# Tuning a minibinder against a DUF4180 protein

The target was a DUF4180 domain-containing protein from Leptolinea, and the sequence used may represent just one domain. The binding site was a mostly helical surface bordered by loops and a strand.

Target sequence: MEYNIIELGNKRILECLPDGGIISCENDTLDLVGLCGGEQTEIVLLYHTNLHPDFYDLKTGLAGKVMLKLTNYQIRLAAVIPAKLVGTGRFYEMVIETNRRNDFRVYSTRDEALQWIGKL

Starting binder, a 93-residue minibinder: GPENNTPAQRKAKMAELYDQYKDKIANAKNAADLKVGLGFVAFAARKAGIKLTKKQQERMEELKTKIKKAKPGDVKDLAQEALNEFQAIIDAQ

Here is the predicted structure of the unmutated complex.
């Protein structure tokens, strides 16, 4: 996974590059944990281009496995995903629920995601 | 929280995390995997409530530099150095 480090107030953020790699399994999620350890951060910002298409199909279990792994390692995730990709089905319903929490949130723009991170 | 851990609790937690990550670190295939592996050493120490000594920090920085310069033939030996540092931090508790 290729990434940048962003400083936002007192927050240090691991921002995945949009073309920096794809999370397709739990082992790819574990790689983010290691990179966060090396960069001394617990906050990841990533983009829809970093997520395997199975992430949007809740029946595959990919979204559940990724979110559980990050929660177990106390890593917060902001995902920048266009509304067209979120859709109106079960993935959308999951996003509505998770956006009430502070462990994983989905926003349609980077600026919205950064505004949430700044309030953490 | 981890900041309140006793030395025995720090050692036990770091050893637990060593057992959890050792195979992933050992199986590094390239420099990018080594960077992730060394990151797990730092992550585990923070999770256990361990503040690295100056000597430990220096060894971590030396290993980080070696990883940046790593050739394909160096990967296995550098993965073992990361595991040795992980174990050395446990043993120092």
């Amino acid at each position: 996974m290729e990434y940048n480090i962003i400083e936002l107030g007192n927050k240090r953020i691991l921002e995945c590059l949009p073309d920096g790699g794809i999370i397709s399994c739990e082992n790819d999620t574990l790689d983010l944990v290691g990179l966060c350890g090396g960069e001394q951060t617990e906050i990841v910002l990533l983009y829809h281009t970093n997520l395997h298409p199975d992430f949007y199909d809740l029946k595959t279990g990919l979204a559940g496995k990724v979110m559980l792994k990050l929660t177990n390692y106390q890593i917060r995730l902001a995902a920048v995903i266009p509304a067209k990709l979120v859709g109106t089905g079960r993935f959308y319903e999951m996003v509505i629920e998770t956006n009430r929490r502070n462990d994983f949130r989905v926003y349609s723009t980077r600026d919205e995601a950064l505004q949430w991170i700044g309030k953490l | 929280g981890p900041e309140n851990n006793t030395p025995a609790q720090r050692k036990a937690k770091m050893a637990e995390l060593y057992d959890q990550y050792k195979d992933k670190i050992a199986n590094a295939k390239n420099a990018a995997d080594l960077k992730v592996g060394l990151g797990f050493v730092a992550f585990a120490a923070r999770k256990a409530g361990i503040k690295l000594t100056k000597k430990q920090q220096e060894r971590m920085e030396e290993l980080k530099t070696k990883i940046k310069k790593a050739k394909p033939g160096d990967v296995k030996d550098l993965a073992q150095e990361a595991l040795n540092e992980f174990q050395a931090i446990i043993d120092a508790q």

On the target, a helical stretch presented Leu30, Val33 and Leu35, the polar Asn27 and Asp31, and an open patch formed by Gly34, Gly37 and Gly38. Nearby lay Tyr3, Glu42, Tyr73, Gln74 and Ile75. The binder faced this site with its first two helices.

All structures and binding outcomes here were computed, and none was measured. Each mutant carried one new substitution and was compared with the template, the best design up to that point.

## 1. A82I

Binder Ala82, in helix 4, had no steady contact with the target. Replacing it with isoleucine gave a better predicted binder, which became the template. Ile82 made no steady target contact either, so the interface did not explain the gain. The larger hydrophobic side chain may have improved packing within the binder.

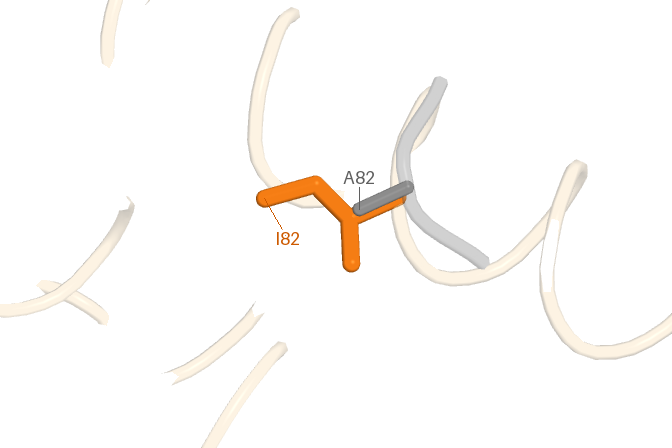
Close-up of A82I, with the old side chain in gray and the new one in orange; target residues would be blue, but none is close enough to be drawn. Dashes in these pictures mark polar contacts in a single prediction; the text goes by what most predictions agree on, which may be fewer bonds.

## 2. K47R

In helix 2, binder Lys47 hydrogen-bonded to target Gln74. Arginine at this position left predicted affinity about the same, and lysine was kept. Arg47 retained the bond, rested against Gln74 and added a hydrogen bond to the backbone of target Asn72. Extra polar contacts may be worth little when they merely replace bonds to water.

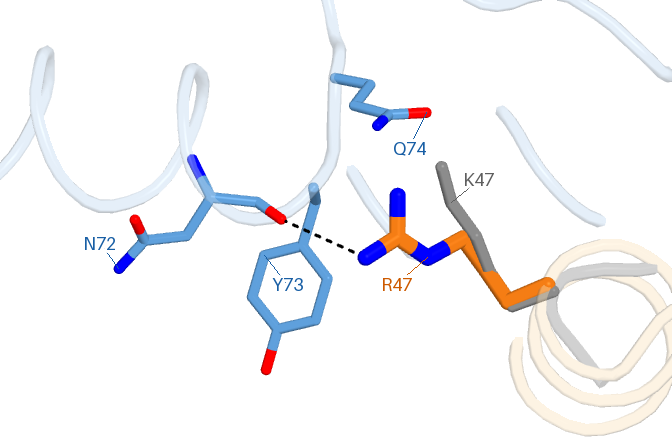
Close-up of K47R with target Asn72, Tyr73 and Gln74.

## 3. K24R

Binder Lys24, in helix 1, formed a salt bridge with target Asp31, hydrogen-bonded to Asn27 and lay against both Asn27 and Leu30. The arginine mutant was a poorer predicted binder and was set aside. Arg24 kept the salt bridge and bonded to both the side chain and backbone of Asn27, but no longer touched Leu30. That nonpolar contact may have mattered more than the added hydrogen bond.

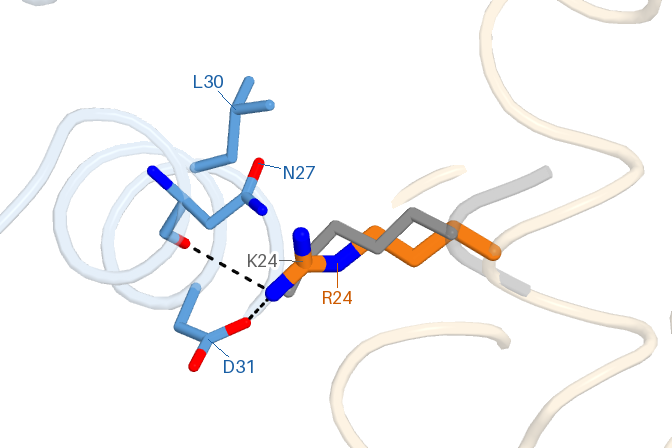
Close-up of K24R with target Asn27, Leu30 and Asp31.

## 4. R46Y

Binder Arg46, in helix 2, lay alongside target Glu42 and formed a salt bridge with it. A tyrosine here was predicted to weaken binding, so arginine stayed. Tyr46 still touched Glu42 and hydrogen-bonded to it, but a neutral hydroxyl was probably a poorer partner for the carboxylate than a positive charge.

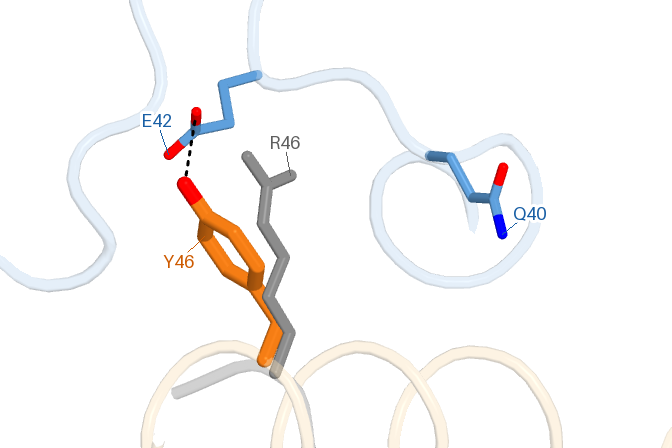
Close-up of R46Y with target Gln40 and Glu42.

## 5. K35F

Binder Lys35, also in helix 2, hydrogen-bonded to target Tyr3 and leaned on Leu35. With phenylalanine in its place, predicted affinity decreased sharply, and the mutant was discarded. The ring touched target Leu35 and Gly38 but could not bond to Tyr3, a plausible cause of the drop. Binder Lys47 also switched its hydrogen bond from target Gln74 to the Asn72 backbone.

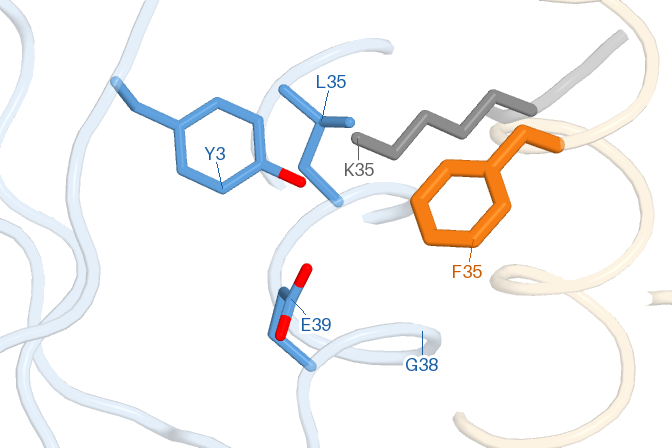
Close-up of K35F with target Tyr3, Leu35, Gly38 and Glu39.

## 6. K24Y

Tyrosine replaced binder Lys24, the partner of target Asn27, Leu30 and Asp31. The result was a far poorer predicted binder, and the template stood. The complex could not be modelled with confidence, so no new contacts could be assigned. Tyrosine lacks the charge to pair with Asp31, and its rigid ring may have fitted badly.

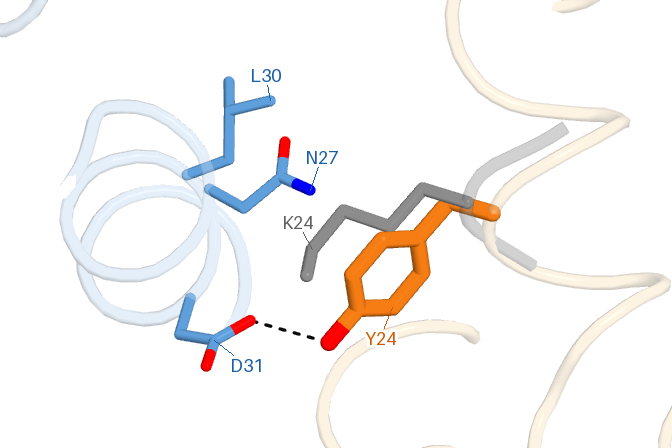
Close-up of K24Y with target Asn27, Leu30 and Asp31.

## 7. K35Y

Binder Lys35, which reached target Tyr3 and Leu35, was next changed to tyrosine. This substitution was predicted to weaken binding greatly and was not kept. Tyr35 stayed against Leu35, but its hydroxyl bonded to target Glu39 instead of Tyr3. Together with the phenylalanine mutant, this suggested that a ring suited the position poorly and that another hydrogen bond could not stand in for the one to Tyr3.

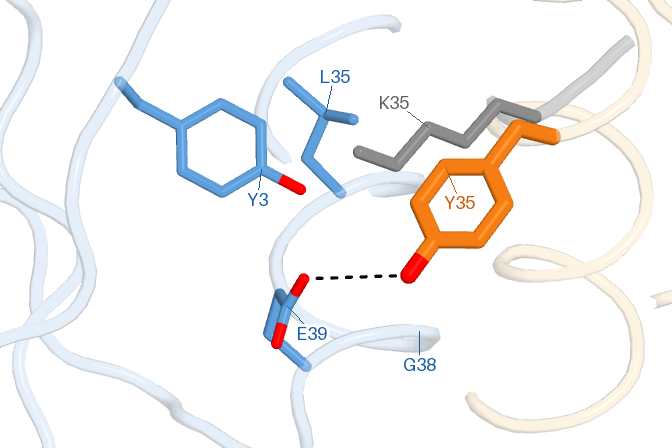
Close-up of K35Y with target Tyr3, Leu35, Gly38 and Glu39.

## 8. K24P

Here proline took the place of binder Lys24 and its contacts with target Asn27, Leu30 and Asp31. Predicted affinity decreased steeply, and lysine was retained. No reliable binding arrangement emerged. Proline has neither charge nor reach, and it lacks the backbone NH used in helical hydrogen bonding, so it may also have distorted helix 1.

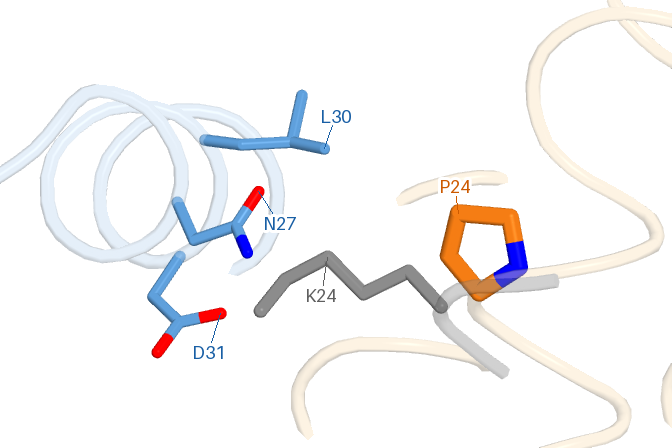
Close-up of K24P with target Asn27, Leu30 and Asp31.

## 9. F40L

Binder Phe40, in helix 2, sat against target Leu30, Val33 and Gly34. Substituting leucine was predicted to strengthen binding, and this mutant became the template, carrying Ile82 with it.

Leu40 touched only Val33 and Gly34, but its neighbors adjusted. Binder Tyr21 now reached target Leu30, and binder Phe43 reached target Ile75, while Lys24 lost its hydrogen bond to target Asn27. The smaller side chain probably let the surrounding hydrophobic residues settle more closely onto the target.

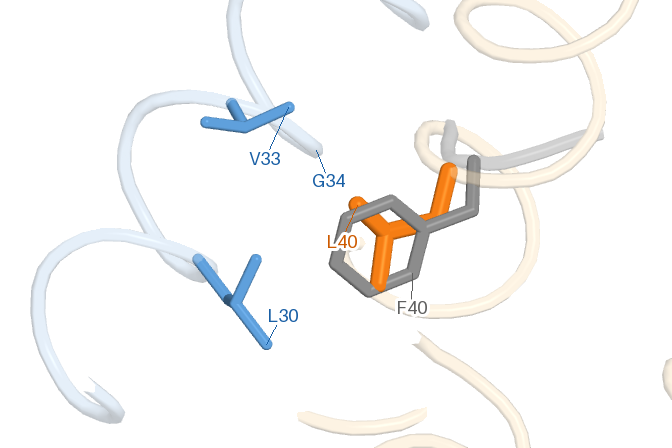
Close-up of F40L with target Leu30, Val33 and Gly34.

## 10. G39D

Binder Gly39, in helix 2, only grazed target Gly34, Gly37 and Gly38. The aspartate mutant was a much poorer predicted binder and was dropped. Its position on the target was too uncertain for contacts to be read. Helices can approach very closely where glycines face each other, and aspartate probably introduced both bulk and an unpaired charge into that narrow gap.

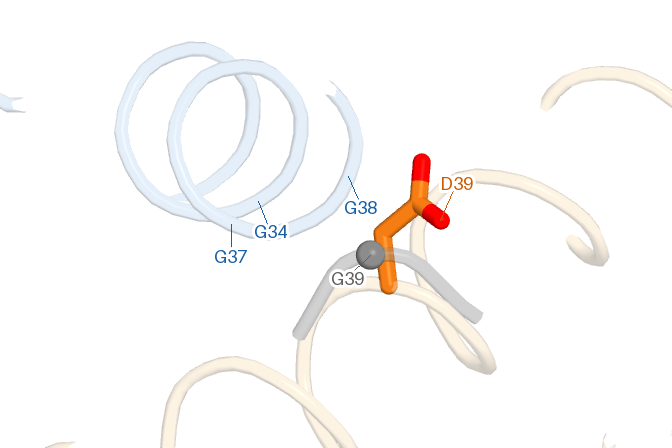
Close-up of G39D with target Gly34, Gly37 and Gly38.

## 11. K35E

In the current template, binder Lys35 hydrogen-bonded to target Tyr3. Reversing its charge with glutamate made little difference to predicted affinity, and the template was unchanged. Glu35 kept the Tyr3 bond and touched target Leu35, despite lying near the like-charged Glu39. A flexible side chain able to bond to Tyr3 therefore seemed more important than the sign of its charge.

Elsewhere, binder Lys47 traded target Gln74 for the Asn72 backbone, and binder Arg46 lost its contact with Gln40 and its salt bridge to Glu42. That bridge was apparently not indispensable.

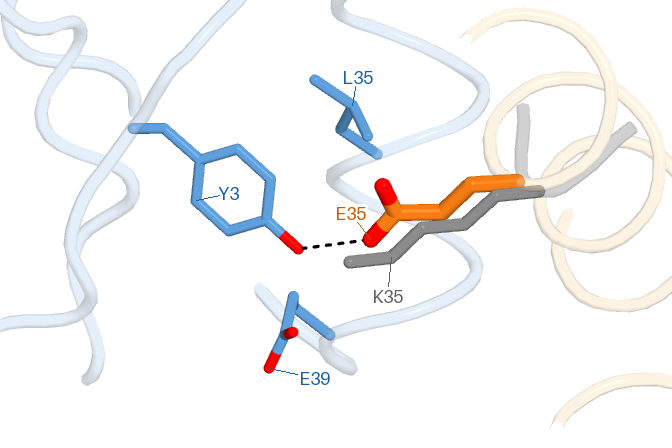
Close-up of K35E with target Tyr3, Leu35 and Glu39.

## 12. F43I

Binder Phe43, in helix 2, covered target Val33, Gly37, Tyr73 and Ile75. The isoleucine mutant was a comparable predicted binder, so phenylalanine stayed. Ile43 kept all of these contacts except Ile75, suggesting that a smaller hydrophobic residue could do most of the job.

Other contacts shifted, perhaps offsetting one another. Binder Lys24 regained its bond to target Asn27, and Leu40 moved from Val33 to Leu30. Binder Arg46 left Gln40 and bonded to the Tyr73 backbone, while Lys47 lost its bond to Gln74.

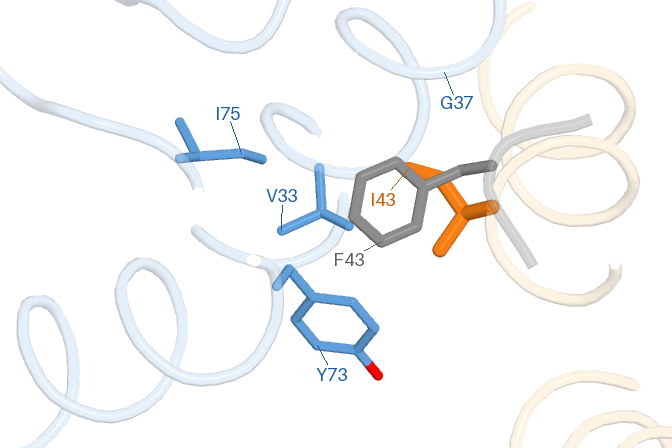
Close-up of F43I with target Val33, Gly37, Tyr73 and Ile75.

## 13. A88S

Binder Ala88, in helix 4, made no lasting contact with the target. Changing it to serine left predicted binding essentially unaltered, and alanine was kept. Ser88 likewise stayed clear of the target, consistent with a small change away from the interface having little effect.

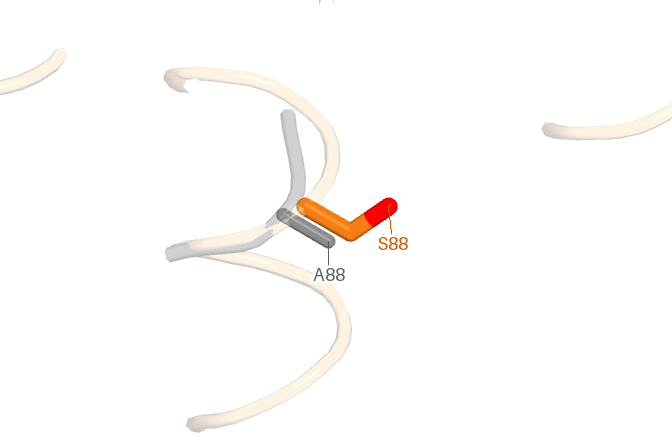
Close-up of A88S, with no target residue close enough to be drawn.

## 14. Y21F

Binder Tyr21, in helix 1, rested on target Leu30 and Tyr73 and hydrogen-bonded to Tyr73. When phenylalanine replaced it, predicted affinity increased, and the mutant became the template. Phe21 kept both packing contacts without the hydrogen bond. Burying a hydroxyl means stripping away its water, and in this largely nonpolar spot the bond may not have repaid that cost.

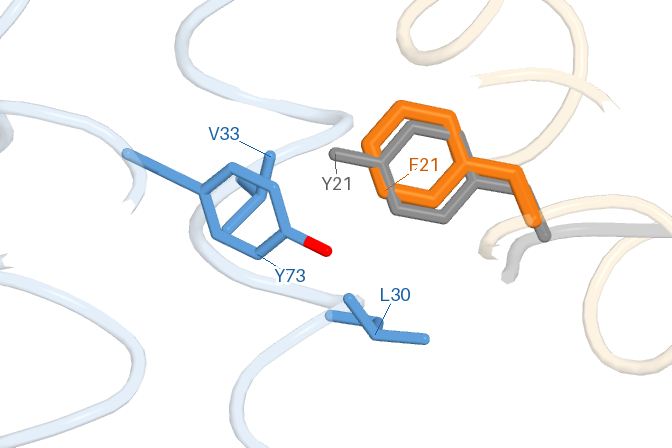
Close-up of Y21F with target Leu30, Val33 and Tyr73.

## 15. K24D

Binder Lys24 now touched target Leu30 and formed a salt bridge with Asp31. Aspartate at this position was predicted to weaken binding and was not carried forward. Asp24 still touched Leu30 and hydrogen-bonded to target Asn27, but the salt bridge was gone, and binder Phe43 lost contact with target Gly37. Placing a negative charge where a positive one had paired with Asp31 was the likely problem.

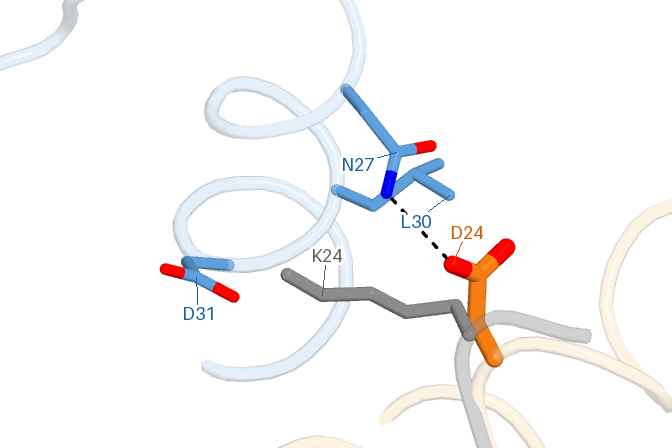
Close-up of K24D with target Asn27, Leu30 and Asp31.

## 16. K47N

Binder Lys47 hydrogen-bonded to target Gln74 and the backbone of Tyr73. With the shorter asparagine, predicted affinity held roughly steady, and lysine remained. Asn47 only brushed those two residues, and binder Phe43 lost contact with target Gly37. Since neither adding hydrogen bonds with arginine nor losing them here changed the outcome, this position probably contributed little.

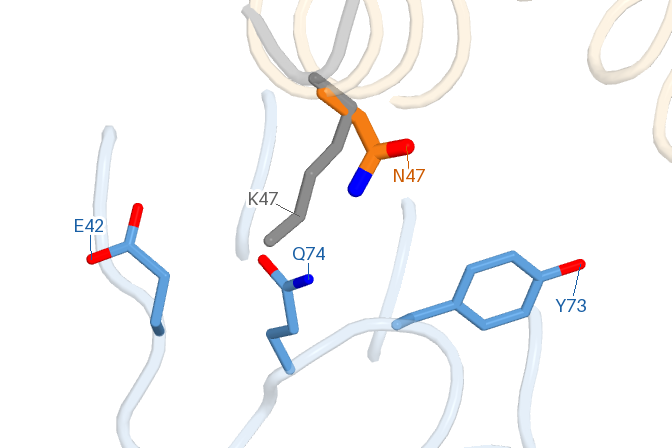
Close-up of K47N with target Glu42, Tyr73 and Gln74.

## 17. K24R

Arginine was tried again at binder Lys24, which contacted target Leu30 and Asp31, now in the template containing Leu40 and Phe21. The mutant was about as good a predicted binder as the template, which was retained. This time Arg24 preserved both the salt bridge and the Leu30 contact. That may explain why it fared differently from mutant 3, and it showed how a substitution's effect could depend on the rest of the design.

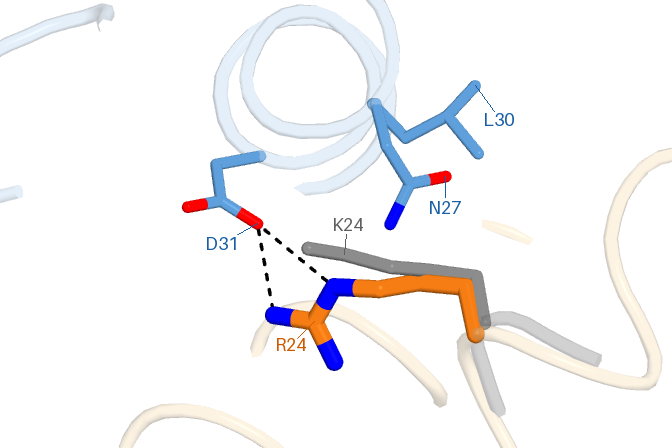
Close-up of K24R with target Asn27, Leu30 and Asp31.

## What the predictions favored

The best design combined A82I, F40L and Y21F. It was a far better predicted binder than the starting design, and its interface was modelled with confidence.

Final sequence: GPENNTPAQRKAKMAELYDQFKDKIANAKNAADLKVGLGLVAFAARKAGIKLTKKQQERMEELKTKIKKAKPGDVKDLAQEILNEFQAIIDAQ

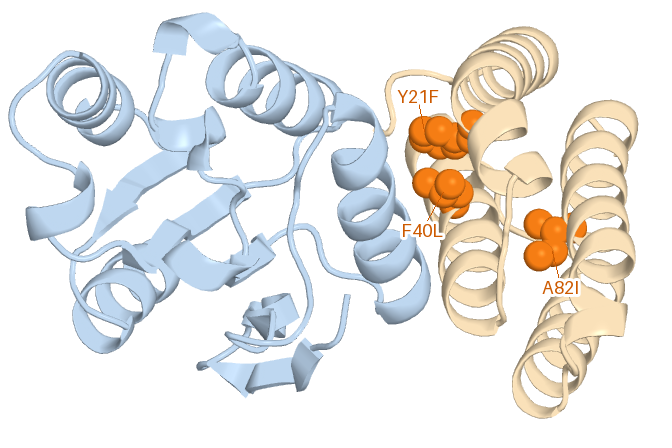
The whole final complex, with the target in pale blue, the binder in pale orange and the side chains that differ from the start as orange spheres.

The predictions favored a close-fitting hydrophobic center over target Leu30, Val33, Gly34 and Tyr73. On the binder, that meant phenylalanine over tyrosine at 21, leucine over phenylalanine at 40, and either phenylalanine or isoleucine at 43. Glycine at 39 suited the target's glycine patch, where aspartate was strongly disfavored. Binder Val36 lay against target Asp31 and Leu35, and Gln20 bonded to Tyr73, but neither was varied.

Around this center, binder position 24 did best with a long, positive side chain that both paired with target Asp31 and touched Leu30; aspartate and especially tyrosine and proline were residues to avoid. Position 35 favored a flexible hydrogen-bonding partner for target Tyr3, either lysine or glutamate, over an aromatic ring. Arginine was preferred to tyrosine at 46, beside target Glu42, while 47 accepted each polar residue tried. Away from the interface, the predictions also favored isoleucine at 82, for reasons the contacts did not reveal.